Q: How does a binder grip a site where greasy side chains on strands lie beside polar loops with exposed backbone? That is the problem this DUF2158 domain-containing protein from Pseudomonadota poses for a nanobody.

The target: MKYSDGNNVKLGDRVFWIASNPIEKGTVVCLIDEGKFLDGYDFTLLKQKGGGIMVLFDDMGLVQIFRDDDTDLGIIKRKTGFLDS

The starting nanobody: QVQLVESGGGLVQPGGSLRLSCAASGFGDPTILVKLLGWFRQAPGQGLEAVAAIFPRNGNTYYADSVKGRFTISRDNSKNTLYLQMNSLRAEDTAVYYCAALVSLGSDDGGLSEYWGQGTLVTVSS

This is the structural model for those sequences.
Amino acid sequence: MKYSDGNNVKLGDRVFWIASNPIEKGTVVCLIDEGKFLDGYDFTLLKQKGGGIMVLFDDMGLVQIFRDDDTDLGIIKRKTGFLDS
Amino acid sequence: QVQLVESGGGLVQPGGSLRLSCAASGFGDPTILVKLLGWFRQAPGQGLEAVAAIFPRNGNTYYADSVKGRFTISRDNSKNTLYLQMNSLRAEDTAVYYCAALVSLGSDDGGLSEYWGQGTLVTVSS
């Protein structure tokens, strides 16, 4: 899954979402299709329910962004040292 | 210092066209990473709405559903200018239009800085 700028989505990324009002900021907490998640954010059972990623937005809370959606999502920062491959 | 200055707003009849311009300056620092350049609008009594944007890394664009097919965002890097071509204007397009740049520094601080223009009023009225 990719951000709108073409970067690959990775666990723990700080992100922004411009389609909200106001612009929402959040953290990627689960890569549903890859079975990767931060502690306490195992949403991998949703792989058969649209999949994609789970983002914890600072104001909106947990939002699933489906595998087949246009993300309209940009990366702010990639946190060094998170467990990814 | 980063500055954004909009121009091109005005009064236009329904079905008309306008082109908004946004002159940008102060982006010469190589540690400044522009994540998004875009146009936002706020109609009277409404919240701020993203209208159109460019993601500079790959040139991908965003358009709100309400403007798809009518508005075109573009940029001229040689002039540091962002444009919004607005065609087939409707009364509901009446708003103050803001140019914005969403920027991160090259540090690991994780911040997203927002730079906004002063706004330019577009009125669509018969």
């Amino acid at each position: 899954m990719k951000y709108s700028d073409g970067n690959n989505v990775k666990l723990g990324d700080r992100v922004f979402w411009i389609a909200s009002n106001p612009i929402e900021k959040g953290t990627v907490v689960c890569l549903i299709d890859e079975g990767k998640f931060l502690d306490g954010y195992d949403f991998t059972l949703l792989k058969q329910k649209g999949g994609g990623i789970m983002v914890l937005f600072d104001d909106m809370g947990l939002v699933q962004i489906f595998r087949d959606d246009d993300t309209d999502l940009g990366i702010i920062k990639r946190k060094t040292g998170f467990l990814d491959s | 210092q980063v500055q954004l200055v909009e121009s091109g707003g005005g009064l236009v009849q329904p079905g008309g066209s306008l082109r908004l311009s946004c002159a940008a300056s102060g982006f010469g620092d190589p540690t400044i990473l522009v994540k998004l350049l875009g146009w936002f609008r706020q109609a009277p009594g409404q919240g701020l709405e993203a209208v159109a944007a460019i993601f500079p890394r790959n040139g991908n664009t965003y358009y709100a559903d309400s403007v798809k097919g009518r508005f075109t965002i573009s940029r001229d890097n040689s002039k540091n200018t962002l444009y919004l071509q607005m065609n087939s204007l409707r009364a509901e397009d009446t708003a103050v239009y803001y140019c914005a740049a969403l920027v991160s520094l090259g540090s690991d601080d994780g911040g997203l800085s927002e730079y906004w223009g002063q706004g330019t009023l577009v009125t669509v009225s018969s």

A: In general, it has to cover the nonpolar surface while replacing the hydrogen bonds that polar groups make with water. All structures and binding effects here are computed, not measured. Numbering runs sequentially along each chain, with no antibody scheme. Each substitution is made in the best nanobody so far, called the template.

Q: With p.Ser113His in CDR3, would the binder hold the target more firmly?

A: Yes, more firmly in the prediction, and this design becomes the template. Neither serine nor histidine keeps a contact with the target, so the benefit is presumably indirect. Binder Phe55 gains packing against target Leu73, and binder Arg57 trades packing on target Asp5 for a hydrogen bond to the Gly6 backbone. Binder Asp108 loses its backbone hydrogen bond to target Lys77.

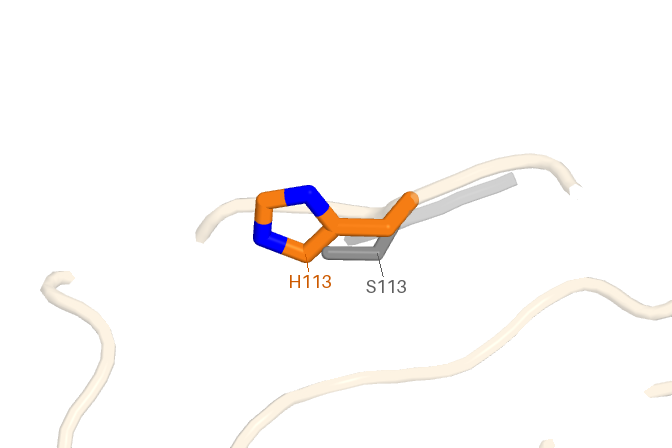
The p.Ser113His site, with the old side chain gray and the new one orange; target residues, otherwise blue, are too distant to appear. The close-ups each come from a single predicted structure, whose polar contacts are dashed; a bond that most other predictions lack is treated as absent in the text.

Q: Is p.Gly110Glu, also in CDR3, likely to make the binder stickier?

A: No, predicted binding is about unchanged, and the template stays. Glycine only grazes target Ile76 and Lys77, whereas glutamate rests against Lys77 and forms a salt bridge with target Lys79. The cost of taking water from those charges may cancel the gain.

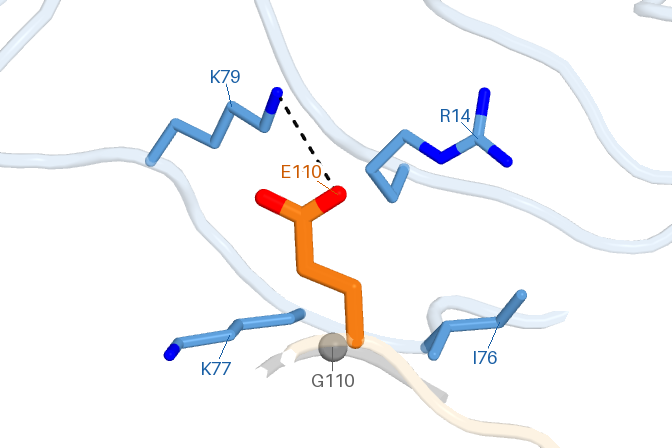
The p.Gly110Glu site with target Arg14, Ile76, Lys77 and Lys79.

Q: Briefly, what does neighboring p.Asp109Glu do to binding?

A: It impairs predicted binding. Either acid only brushes target Lys77, but the longer one may shift the fit: binder Lys35 and Arg57 lose their hydrogen bonds to the backbone of target Ile75 and Gly6, respectively, and binder Phe55 leaves target Leu73.

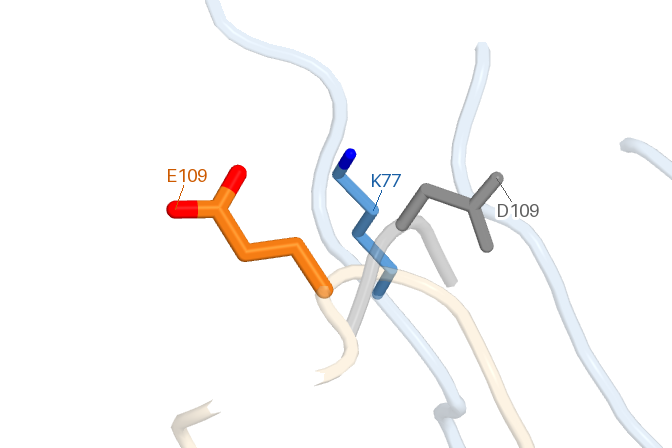
The p.Asp109Glu site with target Lys77.

Q: Would p.Asn58Arg in CDR2 make a stronger or a weaker candidate?

A: Much weaker, the prediction suggests. Asparagine lies against target Asp5 and hydrogen-bonds to the backbone of Ser4 and Asp5. Arginine probably overshoots a spacing suited to a short amide, though the variant has no reliable modelled position to inspect.

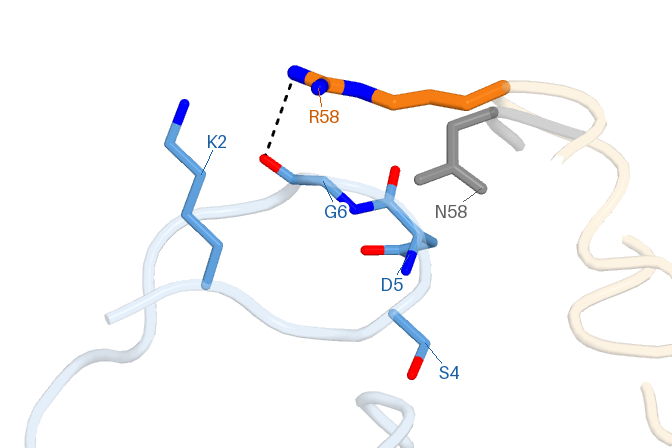
The p.Asn58Arg site with target Lys2, Ser4, Asp5 and Gly6.

Q: Would p.Arg57Ser, next door, give a firmer hold?

A: No, a looser one is predicted. Arginine hydrogen-bonds to the backbone of target Asp5 and Gly6, and both bonds with and packs against Asn7. Serine seems too short to replace it and merely skims Asp5. Binder Asn58 also loses its bond to target Ser4.

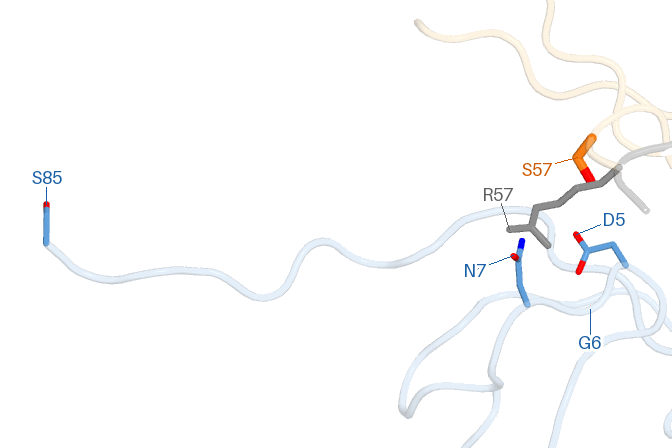
The p.Arg57Ser site with target Asp5, Gly6, Asn7 and Ser85.

Q: Is p.Lys35Tyr in CDR1 likely to add stickiness?

A: No, the design is expected to be far less sticky. The template's lysine lies against target Phe16 and hydrogen-bonds to the Ile75 backbone. A rigid ring may be unable to copy that flexible chain and its amine tip, but the variant's placement is uncertain.

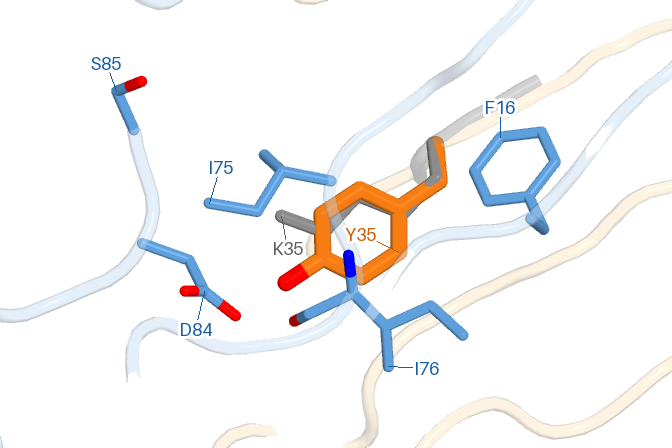
The p.Lys35Tyr variant laid onto the earlier design's pose, with target Phe16, Ile75, Ile76, Asp84 and Ser85.

Q: And the effect of p.Asp109Lys on binding?

A: It impairs binding in the model. Lysine, like aspartate, hardly meets target Lys77, while the binder's contacts with target Leu73 and Gly6 disappear. Since glutamate also does worse, charge reversal cannot be the whole reason; the loop may prefer the shorter aspartate.

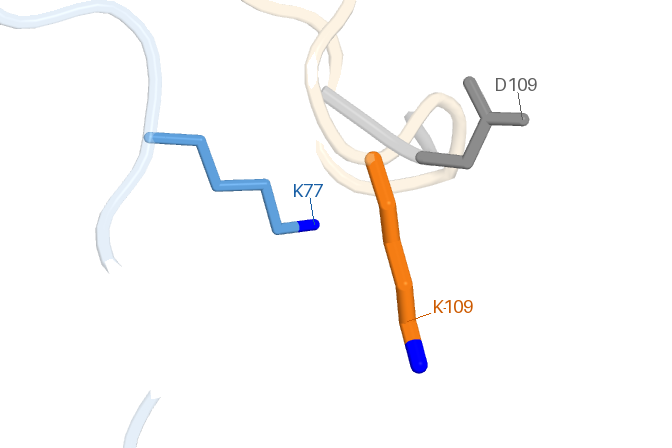
The p.Asp109Lys site with target Lys77.

Q: Is the p.Arg57Leu design a stronger or a weaker candidate?

A: Weaker, by prediction. Leucine packs against target Asp5, but its side chain cannot hydrogen-bond to that loop. Taken with serine, this suggests the position needs both reach and hydrogen-bond donors.

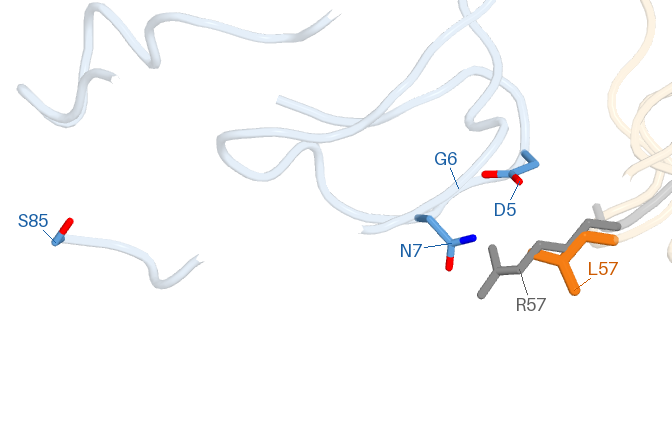
The p.Arg57Leu site with target Asp5, Gly6, Asn7 and Ser85.

Q: Would the binder hold on more firmly with p.Gly110His?

A: No, less firmly, as modelled. Histidine finds no lasting partner where glycine grazes target Ile76 and Lys77. Elsewhere, hydrogen bonds to target Ile75 and Gly6 and packing on Leu73 drop away, so the cost may come from a wider shift.

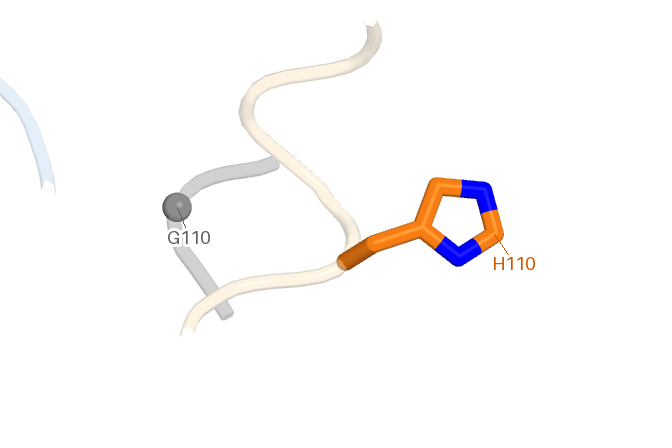
The p.Gly110His site, with the old binder laid onto the new pose and no target residue near enough to draw.

Q: Is p.Leu102Ile in CDR3 likely to make it stickier?

A: No, far less sticky, the model predicts. Leucine sits against target Phe16 and Ile23, and the isoleucine design yields no dependable complex. Isoleucine is similarly greasy but branches closer to the backbone, so shape probably matters on this patch.

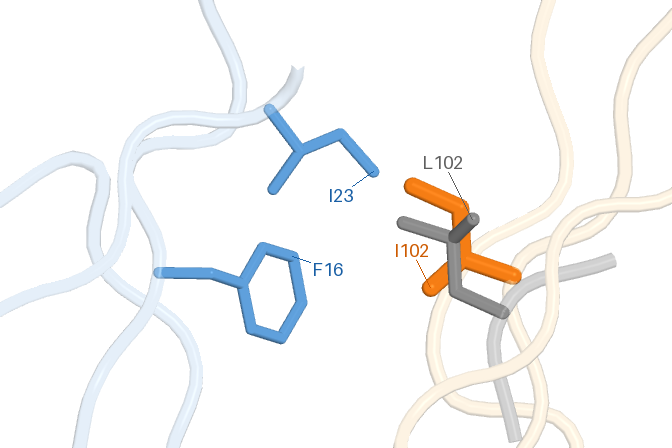
The p.Leu102Ile site with target Phe16 and Ile23.

Q: In short, how does p.Asn60Thr in CDR2 affect binding?

A: It impairs computed binding. Threonine keeps asparagine's hydrogen bond to the backbone of target Ser4 and adds packing there, while binder Arg57 exchanges its bond to target Gly6 for packing on Asp5. These contacts do not clearly explain the decline.

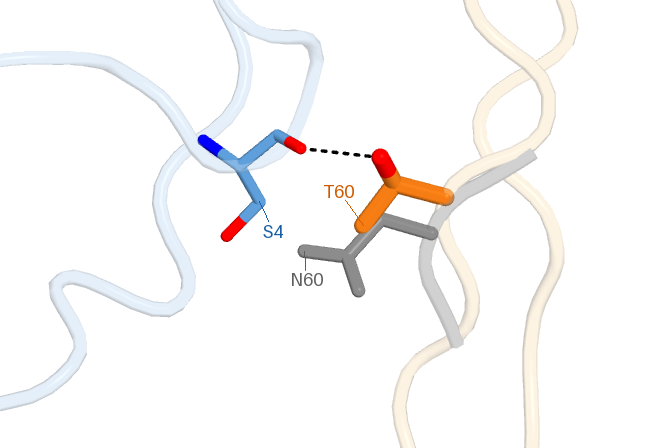
The p.Asn60Thr site with target Ser4.

Q: Would p.Lys35Ile be a stronger or a weaker candidate?

A: Far weaker in the prediction, with no trustworthy placement on the target. Isoleucine offers hydrocarbon for target Phe16 but no donor for the Ile75 backbone. As with tyrosine, losing lysine's long reach and amine is a plausible cause.

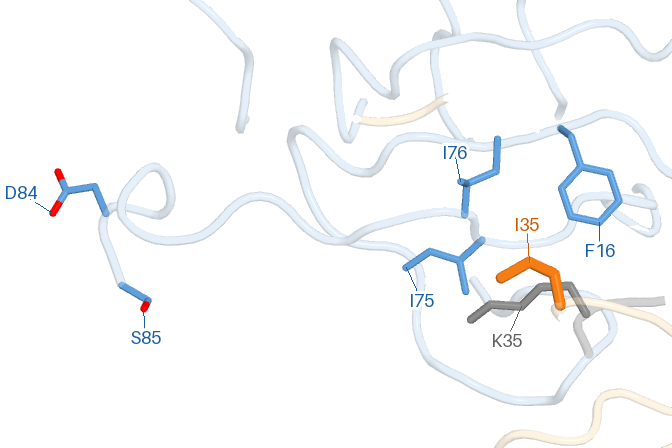
The p.Lys35Ile site with target Phe16, Ile75, Ile76, Asp84 and Ser85.

Q: Would p.Asn58Val tighten the hold?

A: No, the predicted hold is much looser, and the binding geometry is unclear. Valine is compact, but its side chain cannot make asparagine's bonds to target Ser4 and Asp5. Alongside arginine, it suggests that both size and polarity matter here.

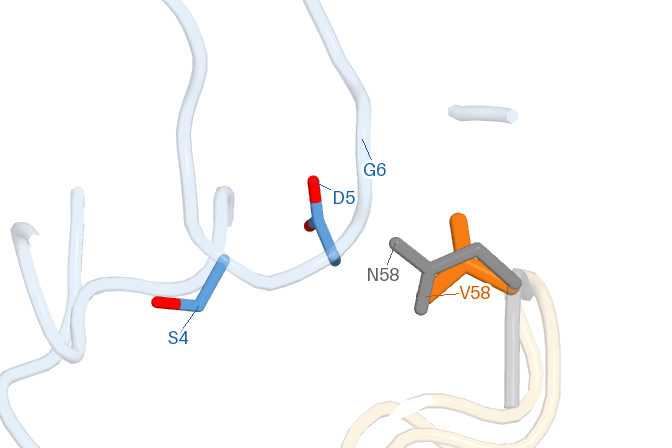
The p.Asn58Val variant laid onto the earlier design's pose, with target Ser4, Asp5 and Gly6.

Q: Is the binder likely to be stickier with p.Arg57Tyr?

A: No, it is predicted to be much less sticky, and no convincing arrangement emerges. Tyrosine has length, but a hydroxyl on a stiff ring probably cannot replace the spread of donors that arginine offers target Asp5, Gly6 and Asn7.

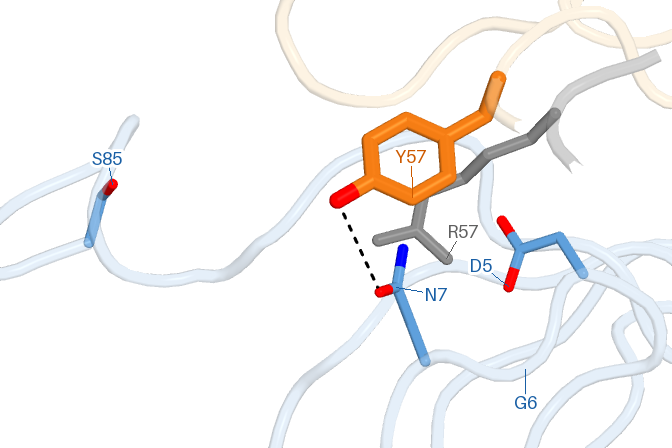
The p.Arg57Tyr site with target Asp5, Gly6, Asn7 and Ser85.

Q: What about p.Phe55Asn in CDR2 and binding?

A: It greatly impairs predicted binding. The template's ring spans target Ser4, Asp5, Phe16 and Leu73, linking the polar loop to the nonpolar strands. A small amide presumably leaves that space poorly filled, although the variant cannot be positioned with confidence.

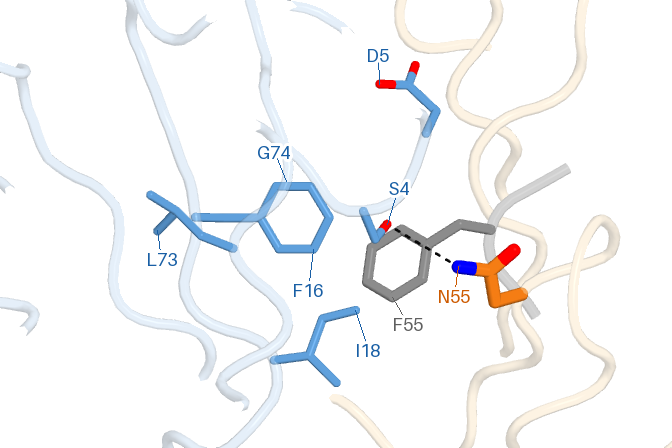
The p.Phe55Asn site with target Ser4, Asp5, Phe16, Ile18, Leu73 and Gly74.

Q: Does p.Ser104Val in CDR3 give a stronger or a weaker candidate?

A: Stronger, the prediction suggests, and Val104 joins His113 in the template. Serine scarcely reaches target Ile76, whereas valine packs against it, plausibly shielding nonpolar surface from water. Binder Arg57 also trades its bond to target Gly6 for packing on Asp5, so losing that bond does not always signal a worse design.

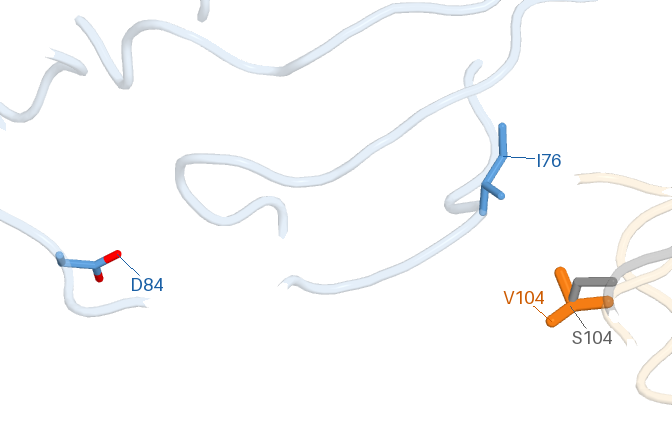
The p.Ser104Val site with target Ile76 and Asp84.

Q: On this template, would p.Lys35Tyr hold the target more firmly?

A: No, again far less firmly in the model, with no reliable bound arrangement. The added valine apparently cannot make up for replacing the lysine that engages target Phe16 and the Ile75 backbone.

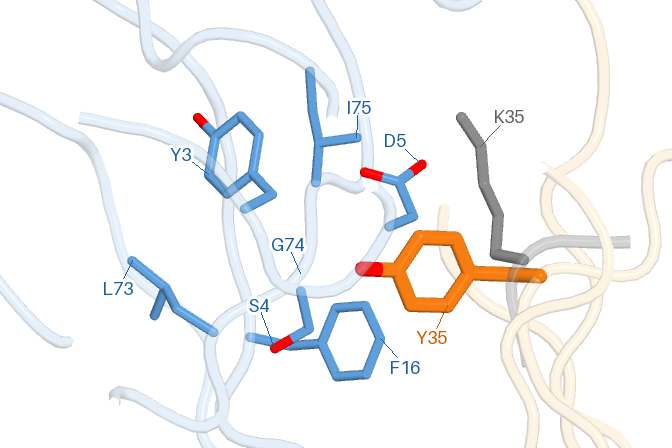
The p.Lys35Tyr site with target Tyr3, Ser4, Asp5, Phe16, Leu73, Gly74 and Ile75.

Q: Is p.Pro56Val in CDR2 likely to increase stickiness?

A: Yes, the design is predicted to be stickier and becomes the template. Neither residue has a lasting target contact, but removing proline's backbone constraint may let its neighbors settle. Binder Phe55 gains packing on target Asp72 and Gly74, and binder Arg57 recovers its bond to target Gly6 in place of packing on Asp5.

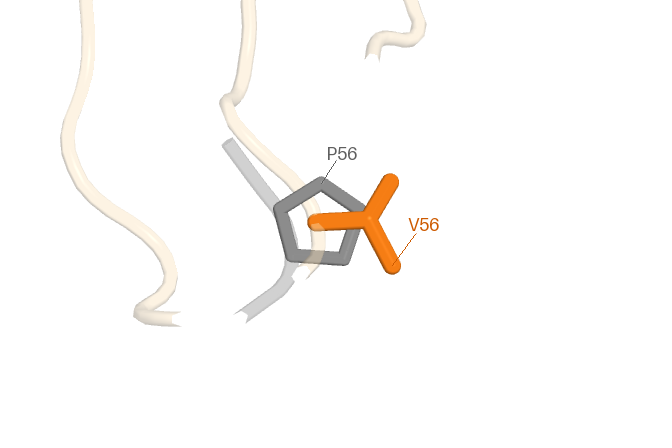
The p.Pro56Val site, with no target residue near enough to draw.

Q: Briefly, what does p.Gly110Tyr do to binding?

A: It has essentially no predicted effect, so glycine stays. Tyrosine leans on target Lys77, where glycine only brushes Ile76. As with glutamate, added contact here brings no evident benefit.

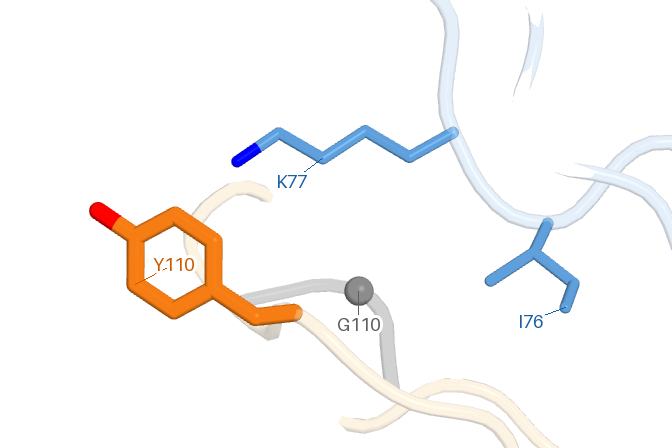
The p.Gly110Tyr site with target Ile76 and Lys77.

Q: Which design comes out best overall?

A: The one carrying p.Pro56Val, p.Ser104Val and p.Ser113His. It is predicted to bind far better than the starting nanobody, with a confidently modelled interface.

Its sequence: QVQLVESGGGLVQPGGSLRLSCAASGFGDPTILVKLLGWFRQAPGQGLEAVAAIFVRNGNTYYADSVKGRFTISRDNSKNTLYLQMNSLRAEDTAVYYCAALVVLGSDDGGLHEYWGQGTLVTVSS

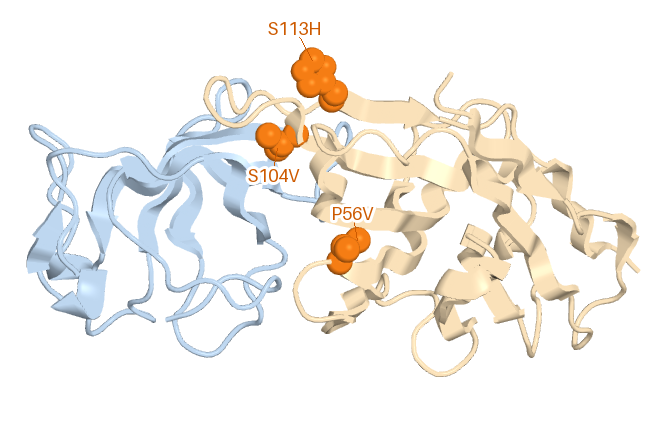
The final complex, with the target pale blue, the binder pale orange and side chains that differ from the start as orange spheres.

Q: What does this target want from a binder?

A: The predictions favor closely fitted nonpolar cover around target Phe16. On the binder, that means an aromatic ring at 55, leucine's shape at 102, and lysine at 35 to combine packing with a bond to the target's Ile75 backbone. Binder Leu36 and Leu112 also cover Phe16, though neither is varied here. A small hydrophobic residue at binder position 104 suits target Ile76.

For the target loop from Ser4 to Asn7, they favor hydrogen-bond donors of matching length: a long arginine at binder position 57 and short asparagines at 58 and 60. Binder Val56 and His113 appear to help indirectly.

They argue against replacing those donors, changing the branching at binder position 102, making 55 small and polar, or lengthening Asp109. At binder position 110, nothing tried improves on glycine, even a side chain that adds a salt bridge.